Side-chain swaps in a nanobody directed at ribosomal protein bL21

A glutamine, able both to donate and to accept hydrogen bonds, stands on a strand of the target between an arginine and a largely hydrophobic patch. The target is large ribosomal subunit protein bL21 from unclassified Planctomycetota, and the binder is a nanobody of 114 residues. All structures and effects described here come from computation, not from experiment.

Target sequence: MYAVVDINSRQYIVEEGQRLLVDLQQDSPGESVEFDRVLLLGGQDDGTVVGKPTIEGAKVVADIVDHQRLKKIQVRTYKRRKNFRRHKGHRQPMTEVQISKIVTP

Starting nanobody: QVQLVESGGGLVQAGGSLRLSCAASGSISDAKFWGWYRQAPGKQRELVAAIIMNRDLYYADSVKGRFTLSRDNAKNTVYLQMNSLKPEDTAVYYCNVLDYDNYWGQGTQVTVSS

Backbone model:
């Protein structure tokens, strides 16, 4: 079973037990968070459920693993253009979560 | 970093067929969702068809049996074959890829005249 979840206006496709990086969460490592903007549920016997835009009663429960900053990445287009903001090596703050449960309605 | 280019839209009479194409430029090796949405004027965007987790095919009830989604990995392209078109299928069709980021095409107009 998998879900498409909207977290801070970004979409992720997730499965139980998966670790992923999301935008920074306020919760501390060791705490749990619930993401309730579930757009799609799939990989179950009842087939695919698609939200309008969300599936009421569905949620994704995740455990906060750590907070980190993304490693600076030199994108090919940045090498061709000068950009003063990119000279600082901006590193977006992120939260690593582990998906503990996908709750169906 | 990834660009999606849609083609194949146009004007067709009811009962006709069209094939939409969505070619991806750039790396999408981790894409877990590749599909088509449509939006008619004044309506919410709706999911029409998708390949999900590289195995699950989804079709909206309104298009089942008439639309077929397929993928050509060598060309990094998905196709939507639309048969037995109805005026109700008139919309802008958008290609969508969900991988690490969410990518959208520019949209291609499909118009089905009665």
């Amino acid at each position: 079973m998998y879900a498409v979840v909207d977290i801070n206006s970004r979409q992720y496709i997730v499965e139980e037990g998966q670790r992923l990086l999301v935008d920074l969460q306020q919760d501390s490592p060791g705490e749990s968070v619930e993401f309730d903007r579930v757009l799609l549920l799939g990989g179950q016997d009842d087939g695919t459920v698609v939200g309008k835009p969300t599936i009421e009663g569905a949620k994704v429960v995740a455990d906060i693993v750590d907070h980190q900053r993304l490693k600076k990445i030199q994108v090919r287009t940045y090498k061709r253009r000068k950009n003063f903001r990119r000279h600082k090596g901006h590193r977006q703050p992120m939260t690593e979560v582990q998906i503990s449960k996908i709750v169906t309605p | 970093q990834v660009q999606l280019v849609e083609s194949g839209g146009g004007l067709v009479q009811a009962g006709g067929s069209l094939r939409l194409s969505c070619a991806a430029s750039g790396s999408i090796s981790d894409a877990k969702f590749w599909g088509w949405y449509r939006q008619a004027p004044g309506k919410q965007r709706e999911l029409v068809a998708a390949i999900i987790m590289n195995r699950d095919l989804y079709y909206a009830d309104s298009v089942k049996g008439r639309f077929t989604l397929s993928r050509d990995n060598a060309k990094n392209t998905v196709y939507l074959q639309m048969n037995s078109l109805k005026p109700e299928d008139t919309a802008v069709y958008y290609c969508n890829v969900l991988d690490y980021d969410n990518y959208w095409g520019q949209g291609t107009q499909v118009t089905v005249s009665s």

Residues are numbered sequentially along each chain, not by an antibody scheme. At the start, the binder's CDR3 meets the glutamine, Gln11, and its target neighbours Arg10 and Ile13, while CDR2 lies across target Tyr2, Ile13, Glu15, Leu40, Thr48 and Val50. Each candidate is made from, and compared with, the best design so far, called the parent sequence.

(1) Incorporating K32R in CDR1 with L98W and N102T in CDR3 is predicted to reduce affinity. Binder Arg32 rests on target Ile13 as the lysine does, and Trp98 adds target Val4 and Tyr12 to the leucine's contacts with Gln11 and Ile13. Binder Thr102, however, only grazes target Gln11, to which Asn102 hydrogen-bonds. The lost bond may outweigh the wider packing, although no swap is isolated.

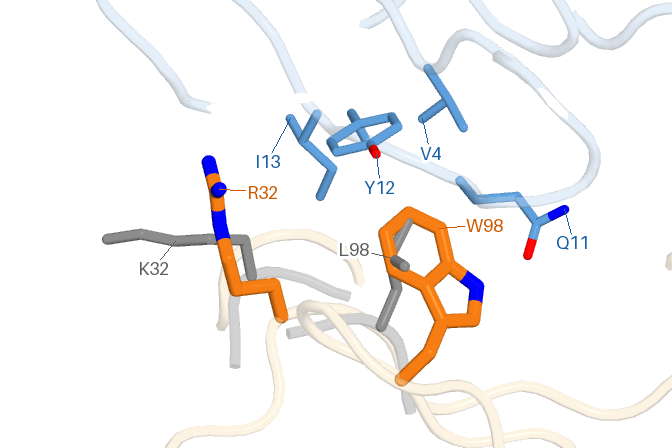
L98W and K32R beside target Val4, Gln11, Tyr12 and Ile13, with old side chains in gray, new ones in orange and target residues in blue. In every panel, a dashed line is a polar contact in that particular model; the text goes by what most predictions agree on, which may be fewer bonds.

(2) The I52K change in CDR2 seems to hurt predicted binding badly. Binder Ile52 sits against target Tyr2 and Leu40, whereas the lysine variant cannot be placed reliably on the target. A likely reason is the cost of burying a charge against aromatic and aliphatic side chains.

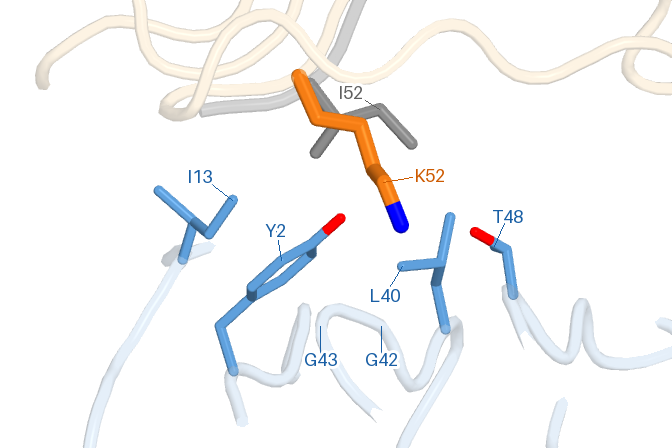
I52K laid onto the parent's pose, with target Tyr2, Ile13, Leu40 and Thr48.

(3) Benchmarked against the parent sequence, the Y58R, L98R and Y100N variant ranks far lower for predicted binding. In the parent, Tyr58 of CDR2 covers target Thr48 and Val50, while in CDR3 Leu98 covers target Gln11 and Ile13 and Tyr100 brushes target Arg10. No dependable complex emerges for the candidate, perhaps because arginines make poor substitutes at these packing positions.

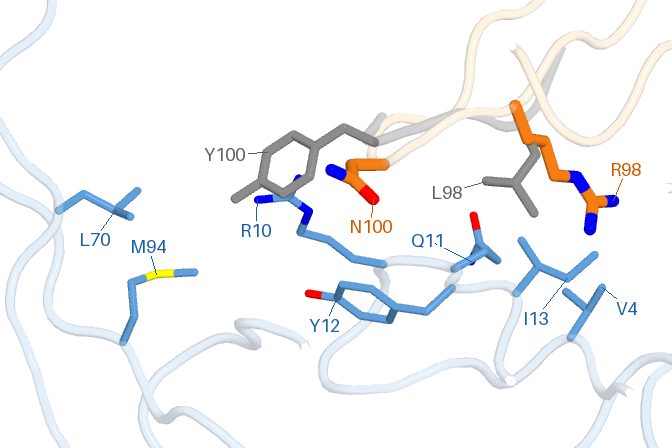
L98R and Y100N laid onto the parent's pose, near target Arg10, Gln11, Tyr12 and Ile13.

(4) Modelled engagement of the target by the F33M, D56N and Y100D variant wanes sharply. Binder Phe33 in CDR1 and Tyr100 make only glancing contacts, but Asp56 in CDR2 hydrogen-bonds to target Tyr2. A neutral amide may accept that bond less well than a carboxylate, though the candidate's placement is too uncertain to show this.

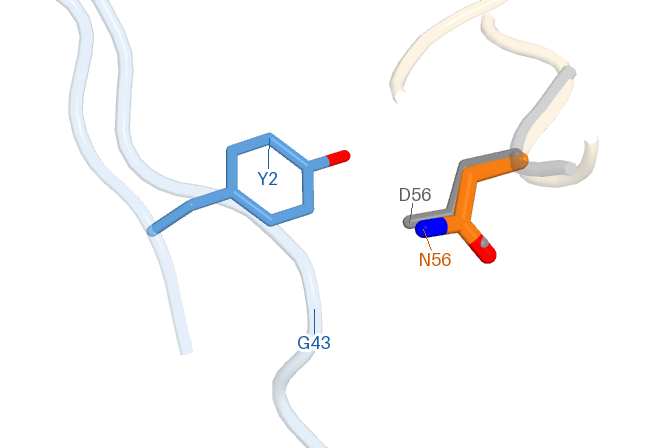
D56N laid onto the parent's pose, with target Tyr2 and Gly43.

(5) Against the parent sequence, the K32I, R55L and N102S variant loses heavily on predicted affinity. The swaps replace the lysine lying on target Ile13, a CDR2 arginine that skims target Tyr2, and the asparagine bonded to target Gln11. With no trustworthy structure for the candidate, the contacts cannot assign the loss.

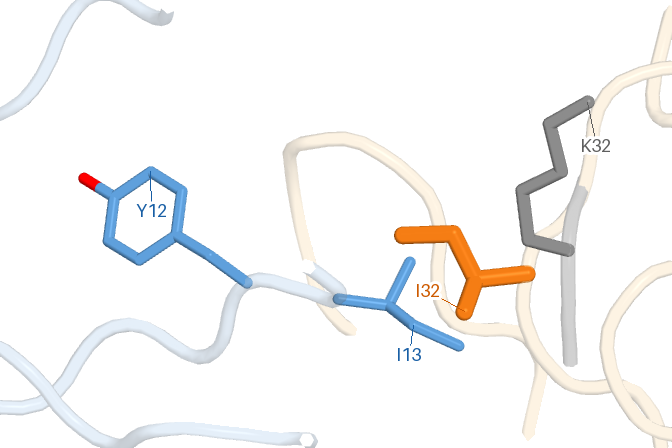
K32I laid onto the parent's pose, with target Tyr12 and Ile13.

(6) Incorporating W34L, N54Y and N102D is expected to boost affinity. Binder positions 34 in CDR1 and 54 in CDR2 have no lasting target contact before or after. Binder Asp102 keeps the hydrogen bond to target Gln11, and now also packs against that residue and bonds to its backbone. Asn96 in CDR3 gains a bond to the same glutamine. A carboxylate is well suited to accepting from both side-chain and backbone NH groups, so N102D is a plausible contributor, but the other swaps could act indirectly. All three pass into the new parent sequence.

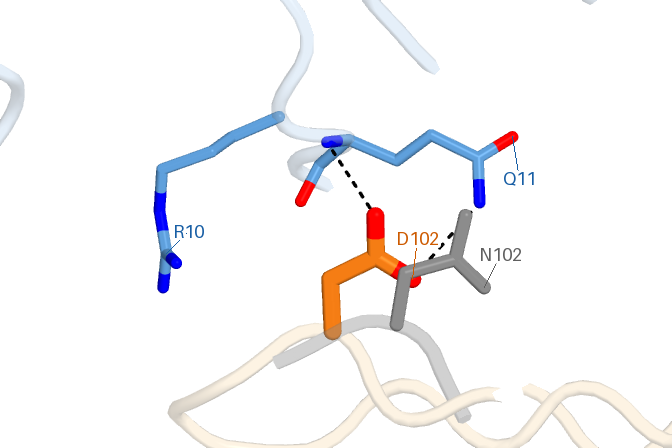
N102D with target Arg10 and Gln11.

(7) The combined D56K, Y100D and D102N change seems to hurt computed binding severely. It removes the aspartates bonded to target Tyr2 and Gln11 and adds one at binder position 100, which now lacks a stable contact. The candidate finds no convincing fit, consistent with a need for carboxylates at particular sites.

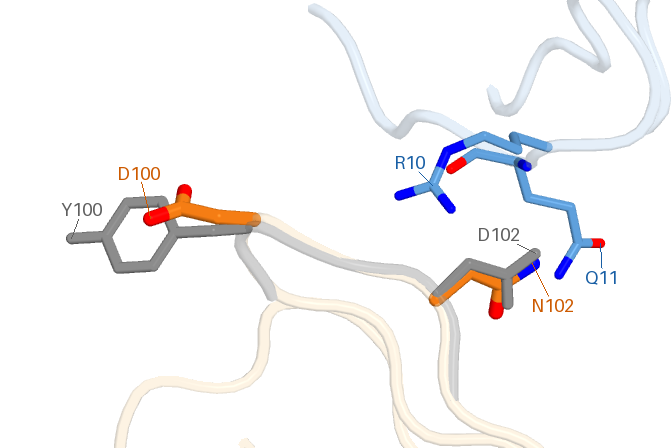
D102N and Y100D laid onto the parent's pose, with target Arg10 and Gln11.

(8) Benchmarked against the parent sequence, the D101G variant ranks higher for predicted binding. Asp101 in CDR3 forms a salt bridge with target Arg10, and the glycine makes no persistent contact, so the contacts do not explain the gain. Glycine may relax the loop, or ease repulsion with the binder's adjacent Asp102, and an exposed salt bridge is often worth little. D101G is carried forward with W34L, N54Y and N102D.

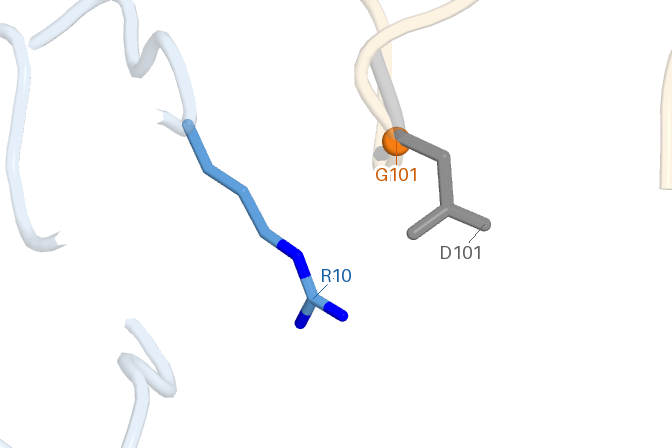
D101G with target Arg10.

(9) Predicted engagement by the D56N, Y58F and D102S variant falls steeply. Binder Phe58 preserves the packing on target Thr48 and Val50, but Asn56 loses the hydrogen bond to target Tyr2 and hardly reaches it. Binder Ser102 still bonds to target Gln11, though no longer to its backbone. The nanobody shifts, and the bonds that its Asn96 and framework Tyr37 make to that glutamine in the parent disappear. The aspartate swaps thus look the likelier causes.

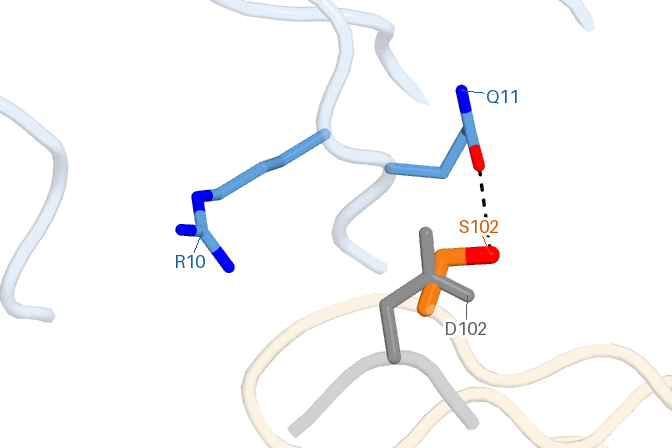
D102S with target Arg10 and Gln11.

(10) Against the parent sequence, the I52Q, Y58T and L98I variant loses by a wide margin on computed affinity. A polar amide replaces the isoleucine on target Tyr2 and Leu40, a small side chain replaces the ring on Thr48 and Val50, and the residue on Gln11 and Ile13 changes its branching. The complex is poorly defined, possibly because too much hydrophobic cover is gone.

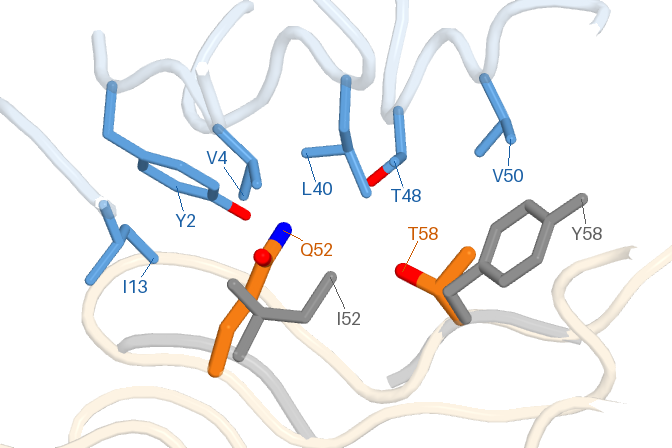
I52Q and Y58T laid onto the parent's pose, with target Tyr2, Leu40, Thr48 and Val50.

(11) Incorporating I52Y, Y58D and N96P is predicted to reduce affinity greatly. No reliable placement results, and each swap offers a possible cause. Tyrosine may crowd the isoleucine's place by target Tyr2 and Leu40, aspartate brings charge to the ring's site on target Val50, and proline cannot reproduce the asparagine's bond to target Gln11.

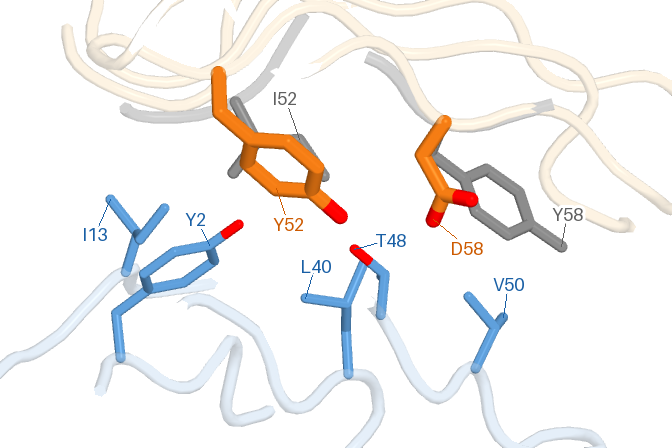
I52Y and Y58D laid onto the parent's pose, with target Tyr2, Ile13, Leu40, Thr48 and Val50.

(12) The M53S, N96H and L98S change seems to do major harm to modelled binding. In the parent, Met53 of CDR2 spans target Tyr2, Ile13 and Glu15, Leu98 shares the contact with Ile13, and Asn96 bonds to target Gln11. Serines are probably too short to supply that packing, and histidine may not match the amide's geometry, but the candidate's own contacts remain unresolved.

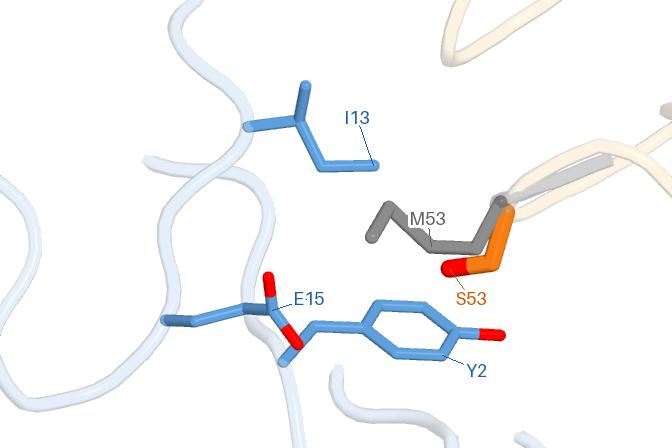
M53S laid onto the parent's pose, with target Tyr2, Ile13 and Glu15.

(13) Benchmarked against the parent sequence, the Y58N variant ranks far lower for predicted binding. Binder Asn58 touches target Leu40 and Thr48 and hydrogen-bonds to the latter, but gives up the tyrosine's contact with Val50. Elsewhere, binder Lys32 and Met53 leave target Ile13, and Met53 also leaves Glu15. New packing by binder Tyr37, Gln44 and Leu98, on target Gln11, Pro53 and Tyr12 respectively, does not compensate. This single swap suggests that the ring helps seat the wider interface.

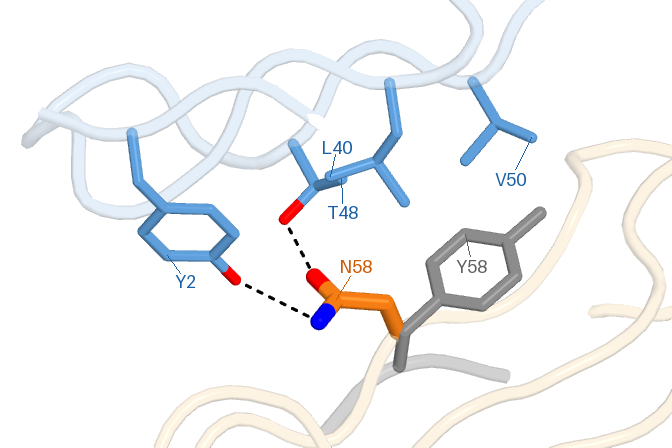
Y58N with target Tyr2, Leu40, Thr48 and Val50.

(14) Computed engagement of the target by the N96S variant weakens greatly. Binder Ser96 fails to maintain the asparagine's contact with target Gln11, and binder Tyr37 and Asp102 lose their hydrogen bonds to that residue too, including the one to its backbone. The bonds around the glutamine appear to depend on one another, with serine probably too short to take part.

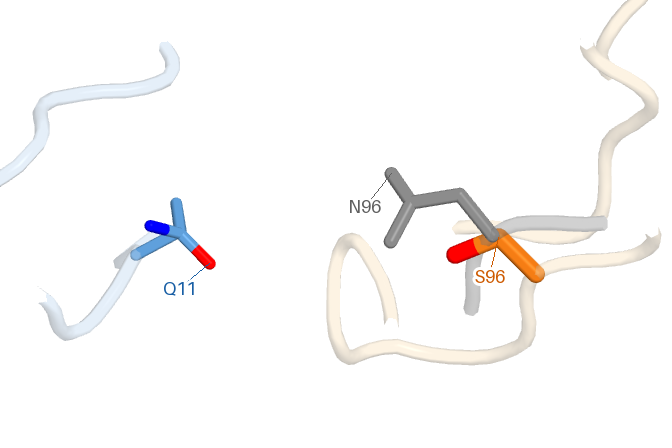
N96S with target Gln11.

(15) Against the parent sequence, the L98T variant loses on predicted affinity. Binder Thr98 stays on target Ile13 and trades packing on Gln11 for a hydrogen bond, while binder Asp102 loses its bond to that side chain. Framework Leu47 parts from target Val50, although binder Phe33 gains target Val4 and Ile13, and binder Gln44 gains target Pro53. The added hydroxyl may compete with an existing partner of the glutamine, as leucine cannot.

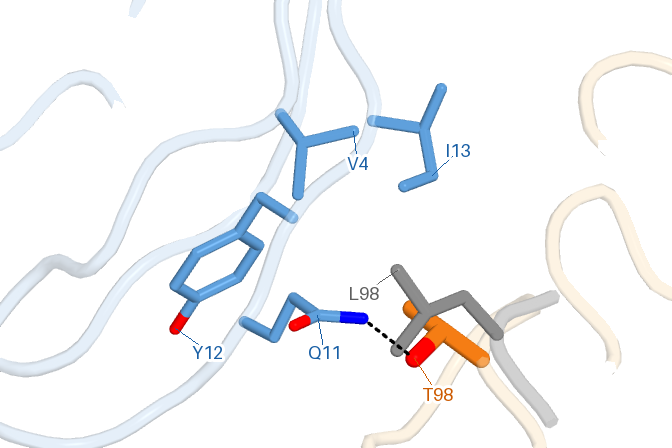
L98T with target Val4, Gln11, Tyr12 and Ile13.

(16) Incorporating M53G, L98D and D102N is expected to cut affinity sharply. The swaps delete the side chain lying across target Tyr2, Ile13 and Glu15, put a charge where leucine meets Ile13, and neutralize the carboxylate bonded to target Gln11. Any of these could explain why the candidate has no well-defined binding mode.

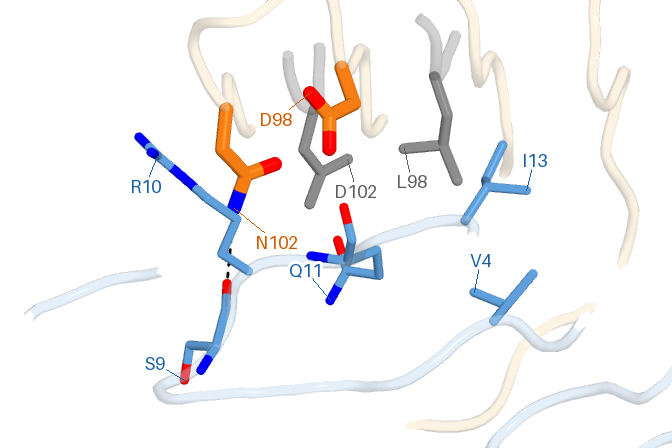
D102N and L98D with target Val4, Ser9, Arg10, Gln11 and Ile13.

(17) The I52L, L98F and D102T change seems to hurt predicted binding greatly. Binder Leu52 retains the contacts with target Tyr2 and Leu40, while Phe98 keeps target Gln11 but exchanges Ile13 for Tyr12. Binder Thr102 lies against the glutamine without hydrogen-bonding, and the bonds from binder Tyr37 and Asn96 vanish as well. The resemblance to candidate 14 points to the lost network, without establishing which swap disrupts it.

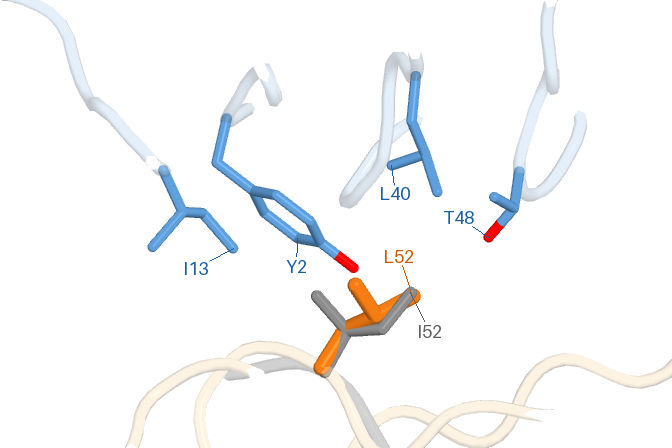
I52L with target Tyr2, Ile13, Leu40 and Thr48.

(18) Benchmarked against the parent sequence, the K32M, L98E and D102L variant ranks far lower for computed binding. Binder Lys32 and Leu98 both rest on target Ile13 in the parent, and no secure arrangement is found once the swaps are made. Glutamate probably suits that nonpolar residue poorly, and a leucine side chain cannot make the aspartate's bonds to target Gln11.

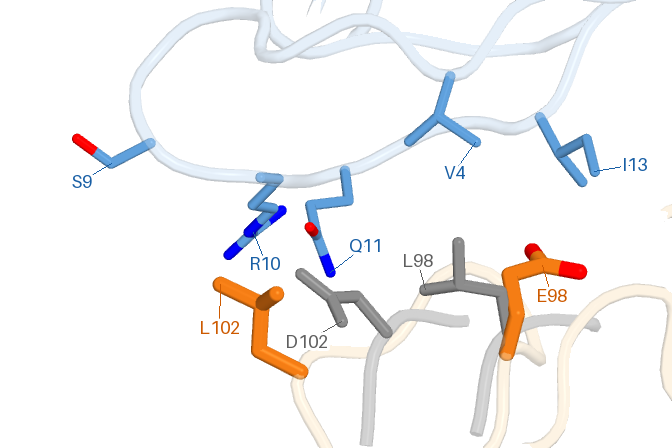
D102L and L98E laid onto the parent's pose, with target Val4, Arg10, Gln11 and Ile13.

(19) Modelled engagement by the I52T, Y58R and D102L variant drops steeply. The swaps alter the packing on target Tyr2 and Leu40, remove the ring over Thr48 and Val50, and take the carboxylate away from target Gln11. The candidate's orientation is uncertain, plausibly because the hydrophobic and polar parts of the interface suffer together.

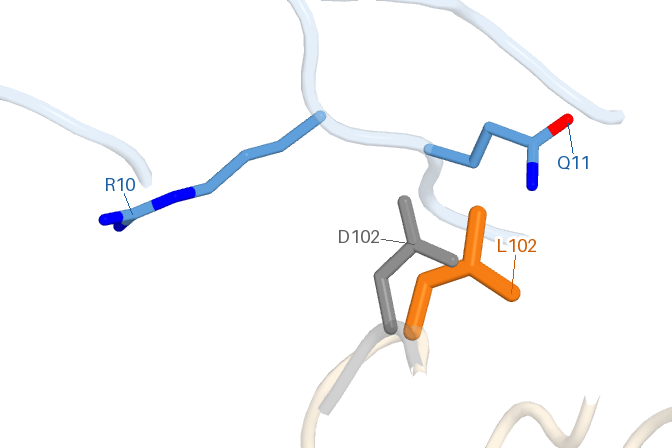
D102L laid onto the parent's pose, with target Arg10 and Gln11.

The best design overall is candidate 8, which carries W34L, N54Y, D101G and N102D. Its predicted binding is far better than that of the starting nanobody, and its interface is modelled with moderate confidence.

Final nanobody: QVQLVESGGGLVQAGGSLRLSCAASGSISDAKFLGWYRQAPGKQRELVAAIIMYRDLYYADSVKGRFTLSRDNAKNTVYLQMNSLKPEDTAVYYCNVLDYGDYWGQGTQVTVSS

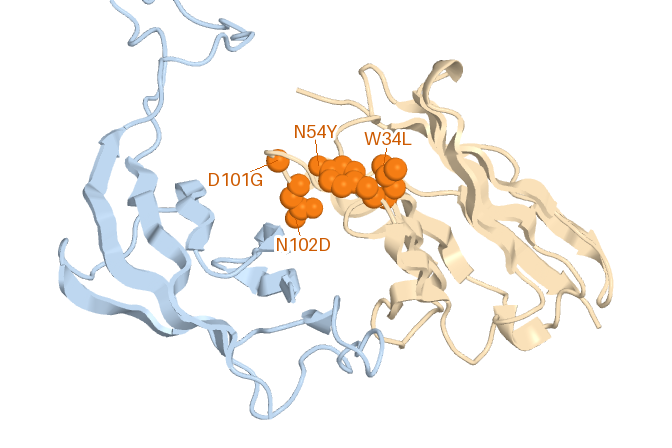
The whole final complex, with the target in pale blue, the binder in pale orange and the side chains that differ from the start as orange spheres.

The predictions favor a binder that surrounds target Gln11 with hydrogen-bonding partners: Tyr37, Asn96 and an aspartate at 102 that also reaches the backbone. Of these, Asn96 has the most direct support. At binder position 101 they prefer glycine to aspartate, even at the cost of the salt bridge to target Arg10. Binder Leu34 and Tyr54 accompany a gain, but have no demonstrated role of their own.

On the hydrophobic patch, the favored binder has an aliphatic residue at 52 against target Tyr2 and Leu40, an aromatic ring at 58 over target Thr48 and Val50, and leucine at 98 on target Gln11 and Ile13. It also keeps Lys32 and Met53 on target Ile13 and Asp56 bonded to target Tyr2, although these are varied only in combination. The predictions argue against lysine at 52, small polar side chains at 58 or 98, and swaps that gain an isolated contact while disturbing the bonds around target Gln11.